# Reading a Binder Interface on a Transcriptional Regulator

The target is a transcriptional regulator from Pseudomonadota, a protein of the kind that controls gene expression; the chain shown may be only one domain of it. The binder is a 64-residue minibinder with three helices. All effects described here come from computed structures judged at the modelled interface; nothing is measured.

Target sequence: MTEQRNDTTAKARGVFRSSDVMAAAYGIGHRYNASELARLMGRKPGEFCKKLNPDCDDRHITLAEAVAITELTGDNAILEAWSASRGKVLVELPASVVSDDDLVEQVLLAQAVFGSLMQAIHDARADGIIDRMEHGQIARIGTQVAEHVLGLISTTAVNVRQLPASASK

Starting binder sequence: DFLRYFLLRTALRFAAGELDEDEEDDDDDPESREAAESLIRLFRETGDPEAVRRAFLAFQDARR

Predicted complex (target, then binder):
Amino acid sequence: MTEQRNDTTAKARGVFRSSDVMAAAYGIGHRYNASELARLMGRKPGEFCKKLNPDCDDRHITLAEAVAITELTGDNAILEAWSASRGKVLVELPASVVSDDDLVEQVLLAQAVFGSLMQAIHDARADGIIDRMEHGQIARIGTQVAEHVLGLISTTAVNVRQLPASASK
Amino acid sequence: DFLRYFLLRTALRFAAGELDEDEEDDDDDPESREAAESLIRLFRETGDPEAVRRAFLAFQDARR
Repeated sequence: MTEQRNDTTAKARGVFRSSDVMAAAYGIGHRYNASELARLMGRKPGEFCKKLNPDCDDRHITLAEAVAITELTGDNAILEAWSASRGKVLVELPASVVSDDDLVEQVLLAQAVFGSLMQAIHDARADGIIDRMEHGQIARIGTQVAEHVLGLISTTAVNVRQLPASASK
Repeated sequence: DFLRYFLLRTALRFAAGELDEDEEDDDDDPESREAAESLIRLFRETGDPEAVRRAFLAFQDARR
């Protein structure tokens, strides 16, 4: 049954596949030791495991617990699923913003990545249909463009500082 | 931040003996208990949530 199901599943997925936040939380409990996570949060392991279990309708992970397991693991699966359900994507901010010593080079790198994006789009459209692999490549490069732009913004914001406007009289 | 908040709260409960009541849980995995306790001690000594995250992930890799 391929579907027609509501126009190729575009409603439920958009560009990305799954957006089930509870499935993402359950997946973290499979990839990491849920008992250790629970103990680090001061929770009883058995209770926490029930909260992760999608078959337990009467127990749910709290927002605080979702944030804590994300921070403990560094695994963004919950955040990715939630943002996808909202039609958003995650981009990574620069880990450290160098001074503007190399701002010109940062601009040139951003232009190069934008050129790569244009090339990937051009190549993917060569046969009039973009397959899933090609679209994944385009999305990955597009995320890199966004990350470079955010880096430029951070660099300039660090240098602006201090506003005379709050120089009170 | 949020991780620091949770680790601090857990460390205070551990020092007050409140985590000892875990025995009613069906989890009697001493390896997981020891790992969690060592991570709590690491946080108490360093105050650094990132060090705890790195050690936690190292434990996961060691368990395979």

The target site is mostly helical and mixes three kinds of surface. Met41, Ala64, Val67, Ala68 and Leu72 offer nonpolar packing. Arg39, Arg43 and Lys44 are basic, while Glu36, Glu65 and Glu71 are acidic. Tyr32 and Asn33 sit in a loop, as do Gly42 to Lys44.

In the starting model, binder helix 1 lies along the nonpolar patch and reaches Leu40 and Gly42. The acidic loop after it faces Lys44, Pro45 and Gly46. Helices 2 and 3 cover Arg39, Glu36, Tyr32 and Glu71. This design is the first baseline, and each candidate is compared with the baseline of its moment.

## 1. Leu7Ile/Asp25Tyr/Ser32Thr/Arg63Ser

Is the Leu7Ile/Asp25Tyr/Ser32Thr/Arg63Ser variant a weaker or stronger partner for the target?

Result: Weaker, by prediction, so the baseline stays. In the baseline, Leu7 on helix 1 packs on target Leu40, loop residue Asp25 hydrogen-bonds to the backbone of Gly46, and Ser32 on helix 2 hydrogen-bonds to Asn33. Arg63 on helix 3 only grazes Asn33 and Glu36. The candidate's placement is too uncertain to show what replaces these contacts. Tyr25 is bulkier than Asp25 and uncharged, which may cost the bond to Gly46, but four edits are tangled together.

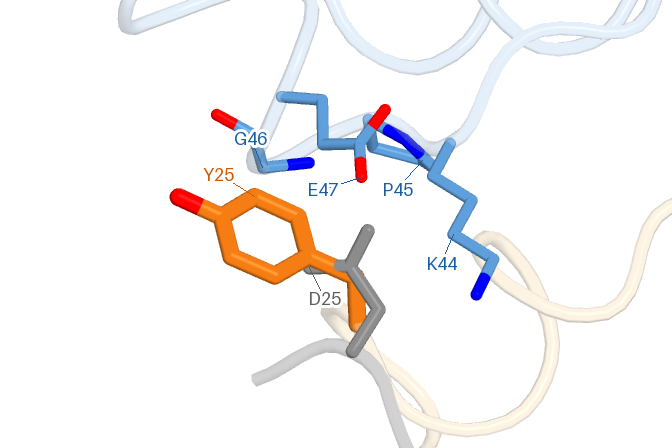
Asp25Tyr laid onto the baseline's pose, with the old side chain gray, the new one orange and target residues Lys44, Pro45, Gly46 and Glu47 blue. Dashes in these pictures mark polar contacts in a single prediction; a bond that most other predictions lack is treated as absent in the text.

## 2. Leu7Tyr/Arg33Trp

We need a binder predicted to be at least as good as the baseline. Does the Leu7Tyr/Arg33Trp variant clear that bar?

Result: No, it is expected to fall short, and the baseline is unchanged. Leu7 packs on target Leu40. Arg33, on helix 2, packs on target Arg39 even though the two carry like charges. Trp33 removes that repulsion, yet the prediction does not improve. Tyr7 is larger and more polar than Leu7, so it may sit poorly against Leu40; with no reliable pose for the candidate, that remains a guess.

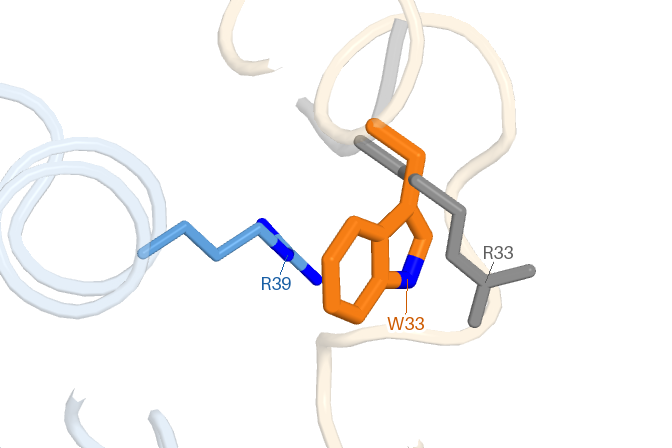
Arg33Trp beside target Arg39.

## 3. Glu21Lys/Glu24Gly/Asp27Gly/Ser32Gly

Relative to the baseline, is the Glu21Lys/Glu24Gly/Asp27Gly/Ser32Gly variant predicted to be a tighter or a looser binder of the target?

Result: Looser, so none of these edits is kept. In the loop, Glu24 forms a salt bridge with Lys44, and Asp27 forms one with Arg39 while also bonding to Ser35 and packing on Pro45. Ser32 hydrogen-bonds to Asn33, and Glu21 has no steady partner. The new interface cannot be read with confidence. Still, glycine has no charged side chain, so losing the two salt bridges to a basic surface is a likely contributor.

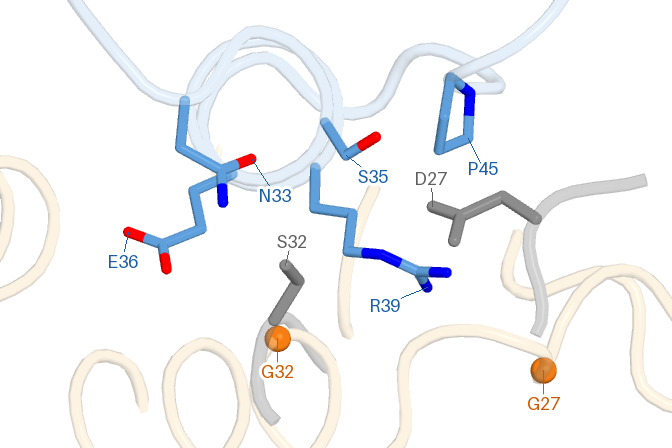
Ser32Gly and Asp27Gly laid onto the baseline's pose, with target Asn33, Ser35, Glu36, Arg39 and Pro45.

## 4. Leu3Phe/Ala36His

Is the Leu3Phe/Ala36His variant a weaker or stronger partner for the target?

Result: Weaker, the prediction suggests, and the baseline holds. Leu3, near the start of helix 1, packs on target Glu71 and Leu72. Ala36, on helix 2, packs on Arg39. Both replacements are larger than the residues they displace, so crowding is a plausible cause. The candidate's pose is not dependable enough to confirm it, or to say which edit matters more.

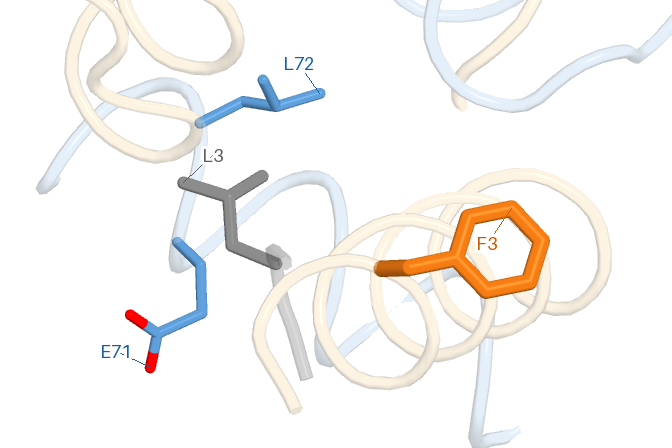
Leu3Phe laid onto the baseline's pose, with target Glu71 and Leu72.

## 5. Glu24Lys/Ala36Met/Leu39Ser/Arg53Leu

A useful candidate must be predicted to match the baseline or better. Does the Glu24Lys/Ala36Met/Leu39Ser/Arg53Leu variant clear that bar?

Result: No, it falls short in the prediction, and the baseline remains. Glu24 pairs with Lys44, Ala36 packs on Arg39, and Leu39 on helix 2 packs on Leu40. Arg53, on helix 3, forms a salt bridge with Glu71, bonds to that residue's backbone and packs on Leu72. What the new side chains do is unresolved. Charge offers a reasonable inference: Lys24 would face a like-charged Lys44, and Leu53 cannot pair with Glu71.

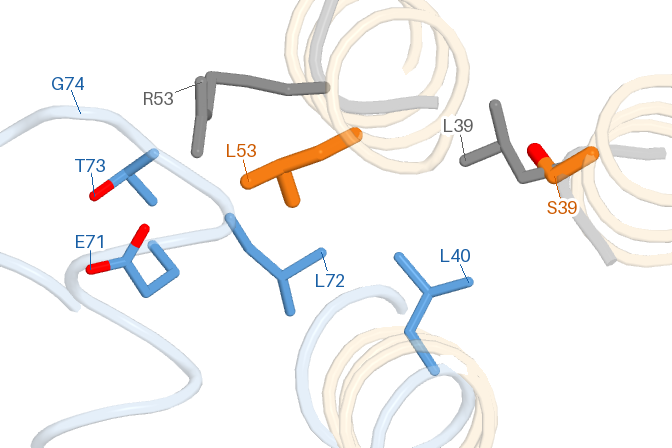
Arg53Leu and Leu39Ser laid onto the baseline's pose, with target Leu40, Glu71, Leu72, Thr73 and Gly74.

## 6. Asp26Tyr/Asp27Gln/Ser32Asn/Arg53Ile

Relative to the baseline, is the Asp26Tyr/Asp27Gln/Ser32Asn/Arg53Ile variant expected to be a tighter or a looser binder of the target?

Result: Looser, and the baseline does not move. Asp26 in the loop makes only slight contact with Gly46. Its neighbor Asp27 does more, with a salt bridge to Arg39, a hydrogen bond to Ser35 and packing on Pro45. Ser32 bonds to Asn33, and Arg53 pairs with Glu71 and packs on Leu72. The model gives no trustworthy view of the replacements. Gln27 and Ile53 are both uncharged, so two salt bridges are probably lost together.

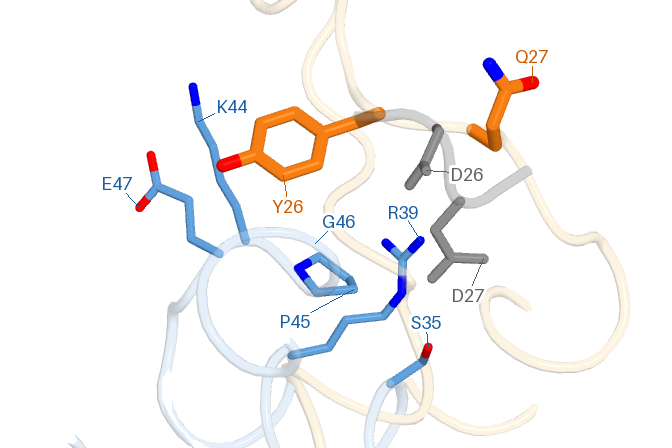
Asp26Tyr and Asp27Gln laid onto the baseline's pose, with target Ser35, Arg39, Lys44, Pro45, Gly46 and Glu47.

## 7. Arg13Lys/Arg33Ile

Is the Arg13Lys/Arg33Ile variant a weaker or stronger partner for the target?

Result: Weaker, as modelled, so both arginines stay. Arg13, on helix 1, hydrogen-bonds to the backbone of Gly42 with like-charged Arg43 close by. Arg33 packs on target Arg39. Lys13 keeps the positive charge, while Ile33 removes one that faces another. Relieving that repulsion evidently does not rescue the candidate. Ile33 is shorter than Arg33 and may cover less of Arg39, though the uncertain pose leaves this open.

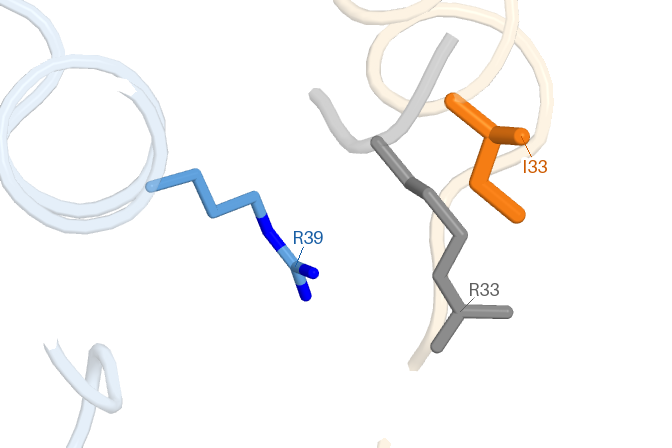
Arg33Ile laid onto the baseline's pose, with target Arg39.

## 8. Asp22Thr/Arg33Asp

Any replacement should be predicted to do at least as well as the baseline. Does the Asp22Thr/Arg33Asp variant clear that bar?

Result: No, it is predicted to fall short, and the baseline carries on. Asp22, in the loop, has no steady contact with the target. Arg33 packs on target Arg39 despite the like charges. On paper, Asp33 should attract Arg39, so the result is a caution against designing by charge alone. Aspartate is also much shorter than arginine and may give up packing. The candidate's own contacts are not clear enough to settle the matter.

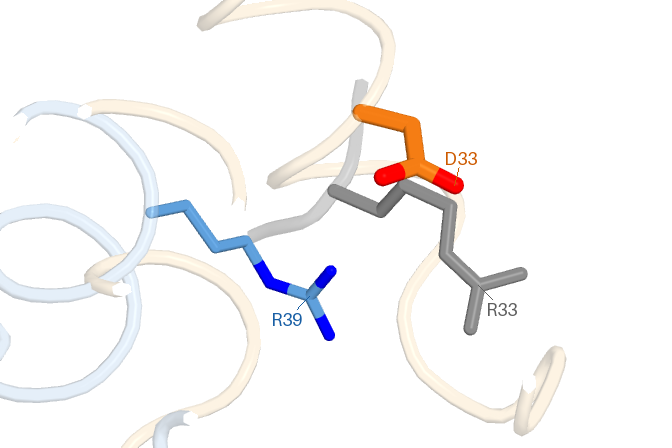
Arg33Asp laid onto the baseline's pose, with target Arg39.

## 9. Phe56Leu/Phe59Leu

Relative to the baseline, is the Phe56Leu/Phe59Leu variant predicted to be a tighter or a looser binder of the target?

Result: Looser, and the baseline is kept. Both positions are on helix 3. Phe56 packs on target Tyr32 and Leu37, whereas Phe59 has only a passing contact with Glu36. Leucine is smaller and lacks an aromatic ring, so Leu56 may fill the space beside Tyr32 less well. No firm pose is available to test this, and the two edits are not separated.

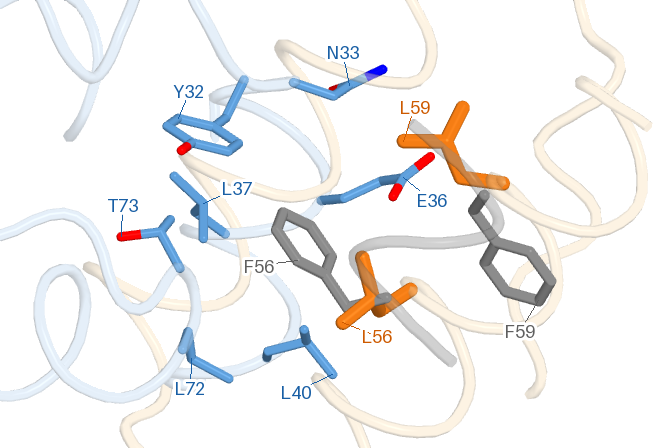
Phe56Leu and Phe59Leu laid onto the baseline's pose, with target Tyr32, Asn33, Glu36, Leu37, Leu40, Leu72 and Thr73.

## 10. Phe6Leu/Thr10Ser/Leu39Lys/Gln60His

Is the Phe6Leu/Thr10Ser/Leu39Lys/Gln60His variant a weaker or stronger partner for the target?

Result: Apparently neither; the prediction is about level, and the baseline is retained. On helix 1, Phe6 packs on Met41, Ala64 and Ala68, while Thr10 hydrogen-bonds to the backbone of Leu40 and Gly42. Leu39 packs on Leu40. Gln60, on helix 3, bonds to Glu36 and to the backbone of Asn33. Leu6 stays nonpolar and Ser10 keeps a hydroxyl group, which may limit the damage. The replacement contacts are unresolved, so gains and losses could also be canceling.

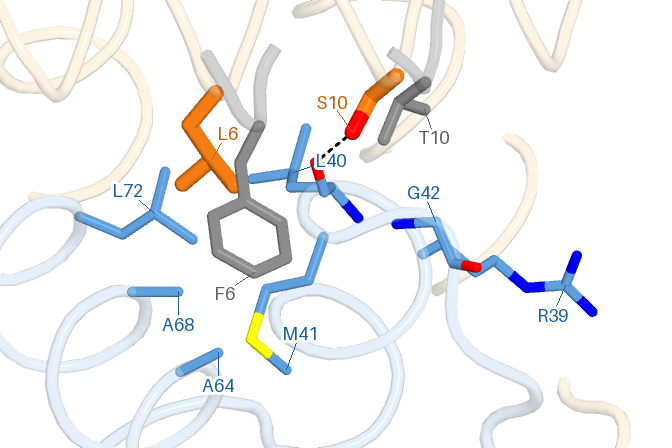
Phe6Leu and Thr10Ser, with target Arg39, Leu40, Met41, Gly42, Ala64, Ala68 and Leu72.

## 11. Phe2Met/Glu21Asp/Asp27Trp/Arg53Leu

The bar is again a prediction no worse than the baseline's. Does the Phe2Met/Glu21Asp/Asp27Trp/Arg53Leu variant clear it?

Result: No, it is expected to fall short, and no edit is carried forward. Phe2, at the start of helix 1, packs on Ala64 and Val67. Glu21 has no steady target contact. Asp27 pairs with Arg39, bonds to Ser35 and packs on Pro45, and Arg53 pairs with Glu71. The candidate's arrangement is too doubtful to interpret in detail. Leu53 cannot form a salt bridge with Glu71, which is a plausible part of the loss.

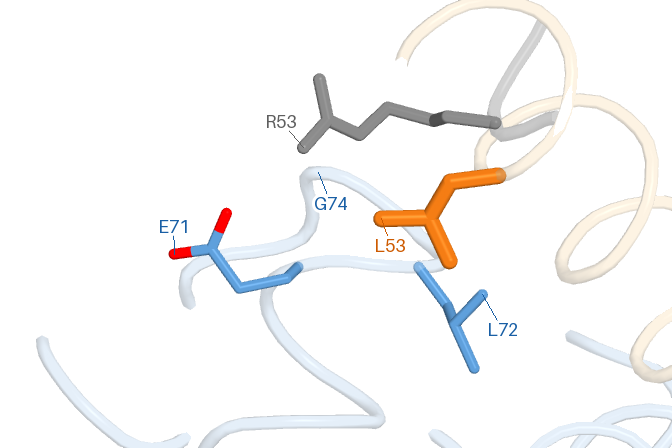
Arg53Leu laid onto the baseline's pose, with target Glu71, Leu72 and Gly74.

## 12. Asp1Ser/Phe59Asn

Relative to the baseline, is the Asp1Ser/Phe59Asn variant predicted to be a tighter or a looser binder of the target?

Result: Tighter, and by a large margin. Both edits are carried forward in a new baseline. Asp1, at the binder's start, has no steady contact, and Ser1 lightly meets Glu71. Phe59 grazes Glu36, and Asn59 makes no lasting contact in this model. Elsewhere, the unedited Asp22 now packs on Lys44. Removing an acid from the neighborhood of Glu71 may help, but such modest contact changes do not account for so large a gain.

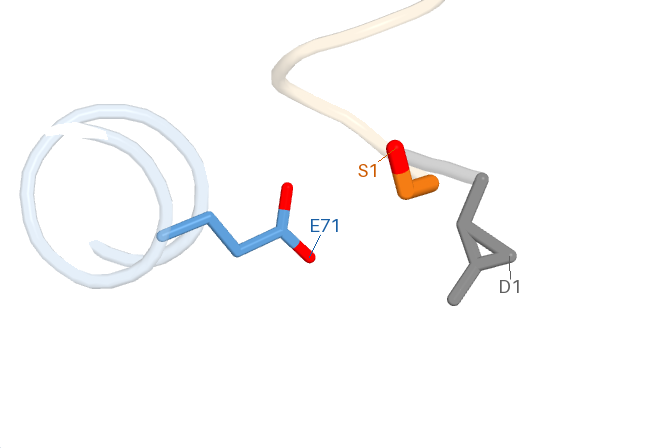
Asp1Ser beside target Glu71.

## 13. Leu3Ile/Arg9His/Ser32Leu/Arg33Asn

Is the Leu3Ile/Arg9His/Ser32Leu/Arg33Asn variant a weaker or stronger partner for the target?

Result: Much weaker, according to the prediction, so the baseline from trial 12 stands. There, Leu3 packs on Glu71 and Leu72, and its backbone also hydrogen-bonds to Glu71. Arg9 on helix 1 lies near like-charged Arg43, Ser32 bonds to Asn33, and Arg33 packs on Arg39. The new pose cannot be trusted in detail. Asn33 is shorter than Arg33 and may cover Arg39 less well, but the size of the drop cannot be assigned to any one edit.

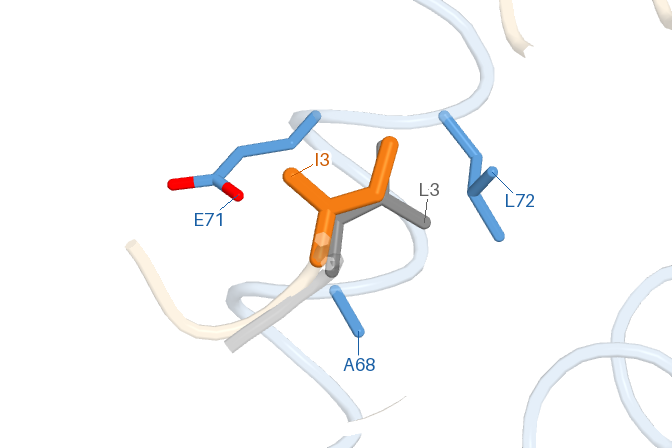
Leu3Ile, with target Ala68, Glu71 and Leu72.

## 14. Phe2Ile/Asp27Tyr/Ser32Gly/Glu37Asp

The candidate must be predicted to equal the baseline or better. Does the Phe2Ile/Asp27Tyr/Ser32Gly/Glu37Asp variant clear that bar?

Result: Yes, and it is predicted to surpass it; all four edits enter the new baseline. Ile2 keeps Phe2's packing on Ala64, Val67 and Ala68, but the backbone hydrogen bond to Glu71 is gone. In the loop, Asp27 had come to touch Gly46 only slightly, whereas Tyr27 packs on Pro45, Gly46 and Cys49. Gly32 gives up Ser32's bond to Asn33. On helix 2, Glu37 had no steady contact, and Asp37 forms a salt bridge with Arg39.

Unedited residues shift too. Leu19 packs on Arg39, Asp20 pairs with it, and Asp29 bonds to Asn33, while Leu57 loses its packing on Tyr32. The new packing and charge pairing probably outweigh the losses, but the four edits are not tested apart.

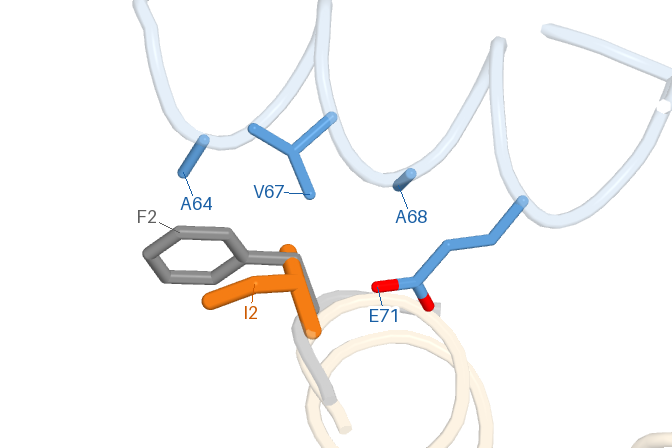
Phe2Ile, with target Ala64, Val67, Ala68 and Glu71.

## 15. Thr10Asp/Arg13Glu

Relative to the baseline, is the Thr10Asp/Arg13Glu variant predicted to be a tighter or a looser binder of the target?

Result: Much looser, so the baseline from trial 14 remains. Thr10 hydrogen-bonds to the backbone of Leu40 and Gly42 and packs on both; Asp10 only brushes that stretch. Arg13 bonds to the backbone of Gly42, and Glu13 finds no steady partner. Nearby, Phe6 loses Glu65, Leu7 loses Leu40 and Leu19 loses Arg39, with only Leu57 regaining Tyr32. The likeliest reason is that neither acid replaces the lost hydrogen bonds, even with basic residues close by.

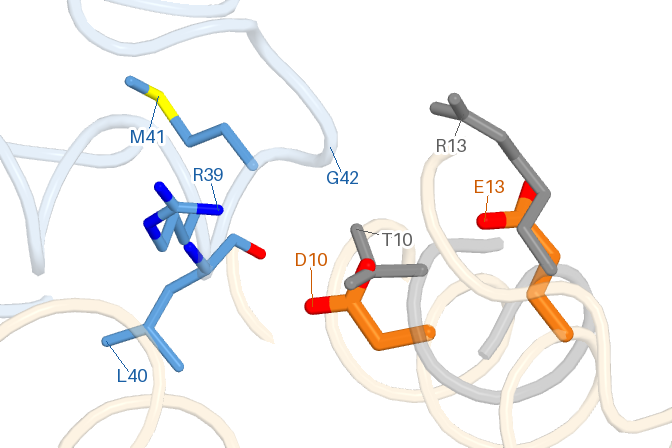
Thr10Asp and Arg13Glu, with target Arg39, Leu40, Met41 and Gly42.

## 16. Ile2His/Tyr27Gln/Arg53Lys/Asn59Tyr

Is the Ile2His/Tyr27Gln/Arg53Lys/Asn59Tyr variant a weaker or stronger partner for the target?

Result: Far weaker, by prediction, and the baseline is untouched. Ile2 packs on Ala64, Val67 and Ala68, and Tyr27 on Pro45, Gly46 and Cys49. Arg53 hydrogen-bonds to the backbone of Glu71 and Leu72, and Asn59 now bonds to Glu36. The replacements have no reliably modelled contacts. His2 is more polar than Ile2 and probably suits the nonpolar patch less well, though the other three edits may matter as much.

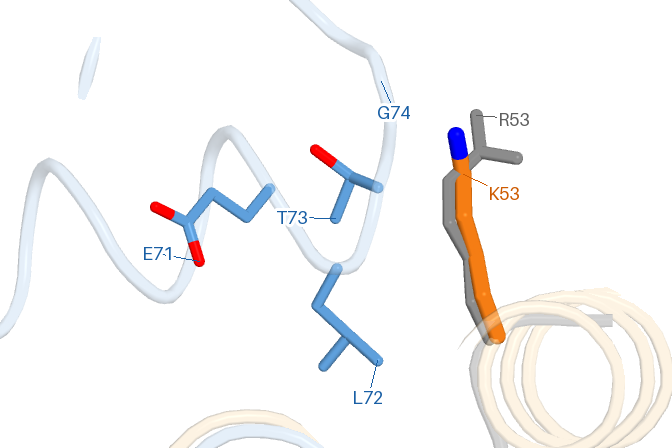
Arg53Lys laid onto the baseline's pose, with target Glu71, Leu72, Thr73 and Gly74.

## 17. Glu23Asn/Asp25Leu/Arg53Glu/Gln60Met

Suppose the next design must be predicted to hold the baseline's level. Does the Glu23Asn/Asp25Leu/Arg53Glu/Gln60Met variant clear that bar?

Result: No, it is predicted to fall far short, and the baseline persists. Glu23, in the loop, has no steady contact. Asp25 packs on Lys44 and bonds to the backbone of Gly46. Arg53 bonds to the backbone of Glu71 and Leu72, and Gln60 packs on Tyr32 while bonding to Glu36 and the backbone of Asn33. The altered interface is not confidently resolved. Glu53 would bring an acid toward target Glu71, so repulsion is a fair inference for part of the loss.

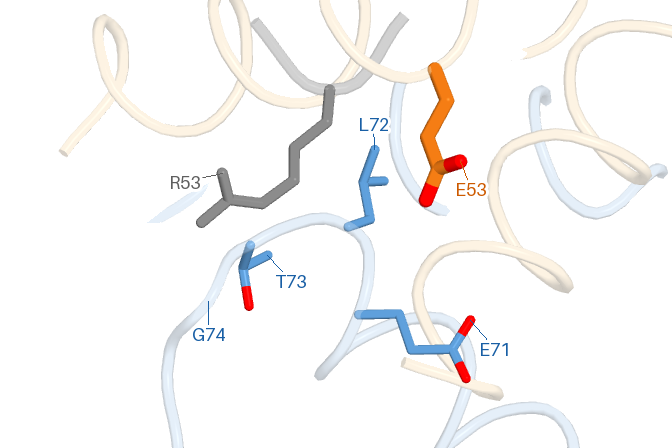
Arg53Glu laid onto the baseline's pose, with target Glu71, Leu72, Thr73 and Gly74.

## 18. Phe6Leu/Tyr27Gly

Relative to the baseline, is the Phe6Leu/Tyr27Gly variant predicted to be a tighter or a looser binder of the target?

Result: Looser, so neither edit is adopted. Phe6 packs on Met41, Ala64, Glu65 and Ala68. Leu6 keeps Met41 and Ala68 and gains Leu72, but loses the other two. Tyr27's packing on Pro45, Gly46 and Cys49 disappears with Gly27. Around them, Ile2 trades Ala64 and Ala68 for Glu71, and Leu3 loses its backbone bond to Glu71. Asp25 gains packing on Gly46, and Phe56 gains Leu40. Both new residues are smaller, so lost packing is the simplest explanation.

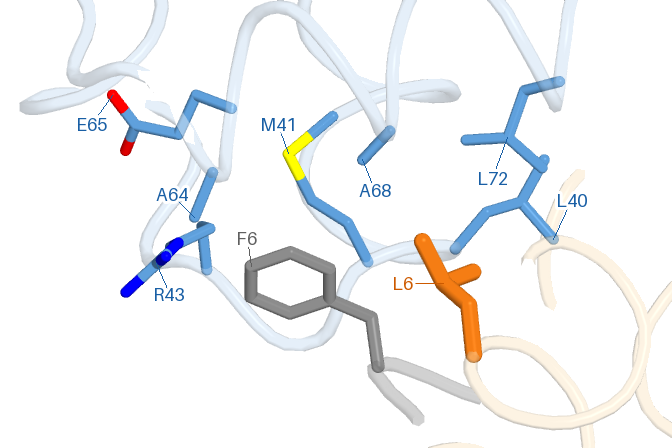
Phe6Leu, with target Leu40, Met41, Arg43, Ala64, Glu65, Ala68 and Leu72.

## The best design and what the target wants

The overall best is the candidate from trial 14, predicted to be far better than the starting design. It carries Asp1Ser, Phe2Ile, Asp27Tyr, Ser32Gly, Glu37Asp and Phe59Asn.

Final binder sequence: SILRYFLLRTALRFAAGELDEDEEDDYDDPEGREAADSLIRLFRETGDPEAVRRAFLANQDARR

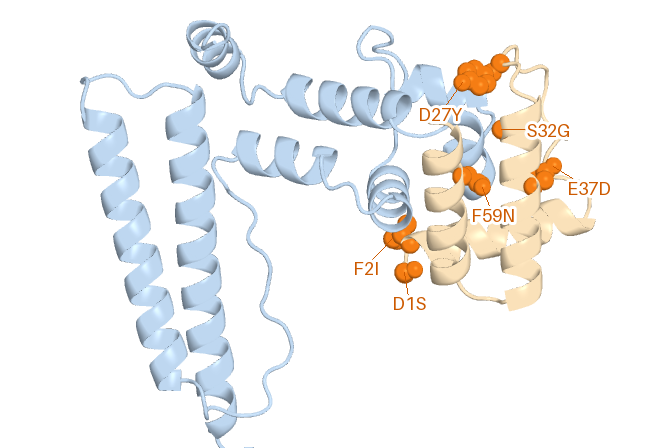
The whole final complex, with the target pale blue, the binder pale orange and the side chains that differ from the start shown as orange spheres.

On helix 1, the predictions favor nonpolar side chains at positions 2, 3, 6 and 7, facing the target's patch from Met41 to Leu72. Ile2 belongs to the best design, and His2 to a much weaker group. Phe6 looks preferable to Leu6, though one group containing Leu6 came out level. Farther along, Thr10 and Arg13 supply hydrogen bonds to the backbone near Gly42. Acids at both positions together are predicted to be costly.

The loop and helix 2 face basic residues, and acids suit several places there: Asp25 near Lys44, and Asp20 and Asp37 against Arg39. Position 27 is different, since Tyr27 packs on Pro45, Gly46 and Cys49 in the best design. Groups with Gly, Gln or Trp there all scored lower. Arg33 shows the limit of the charge rule: it sits by Arg39, yet every group that replaced it is predicted to be worse.

On helix 3, Arg53 is best left alone, because groups with Leu, Ile, Lys or Glu in its place all fell. Phe56 offers aromatic packing near Tyr32, and Asn59 and Gln60 offer polar contacts to Glu36.

Most edits came in groups, so these are leanings rather than isolated effects. Overall, the predictions favor keeping the nonpolar patch filled, placing acids by Lys44 and Arg39, and preserving the hydrogen bonds to the target's backbone. They warn against polar residues in the patch, an acid facing Glu71, and glycine where a side chain does the packing.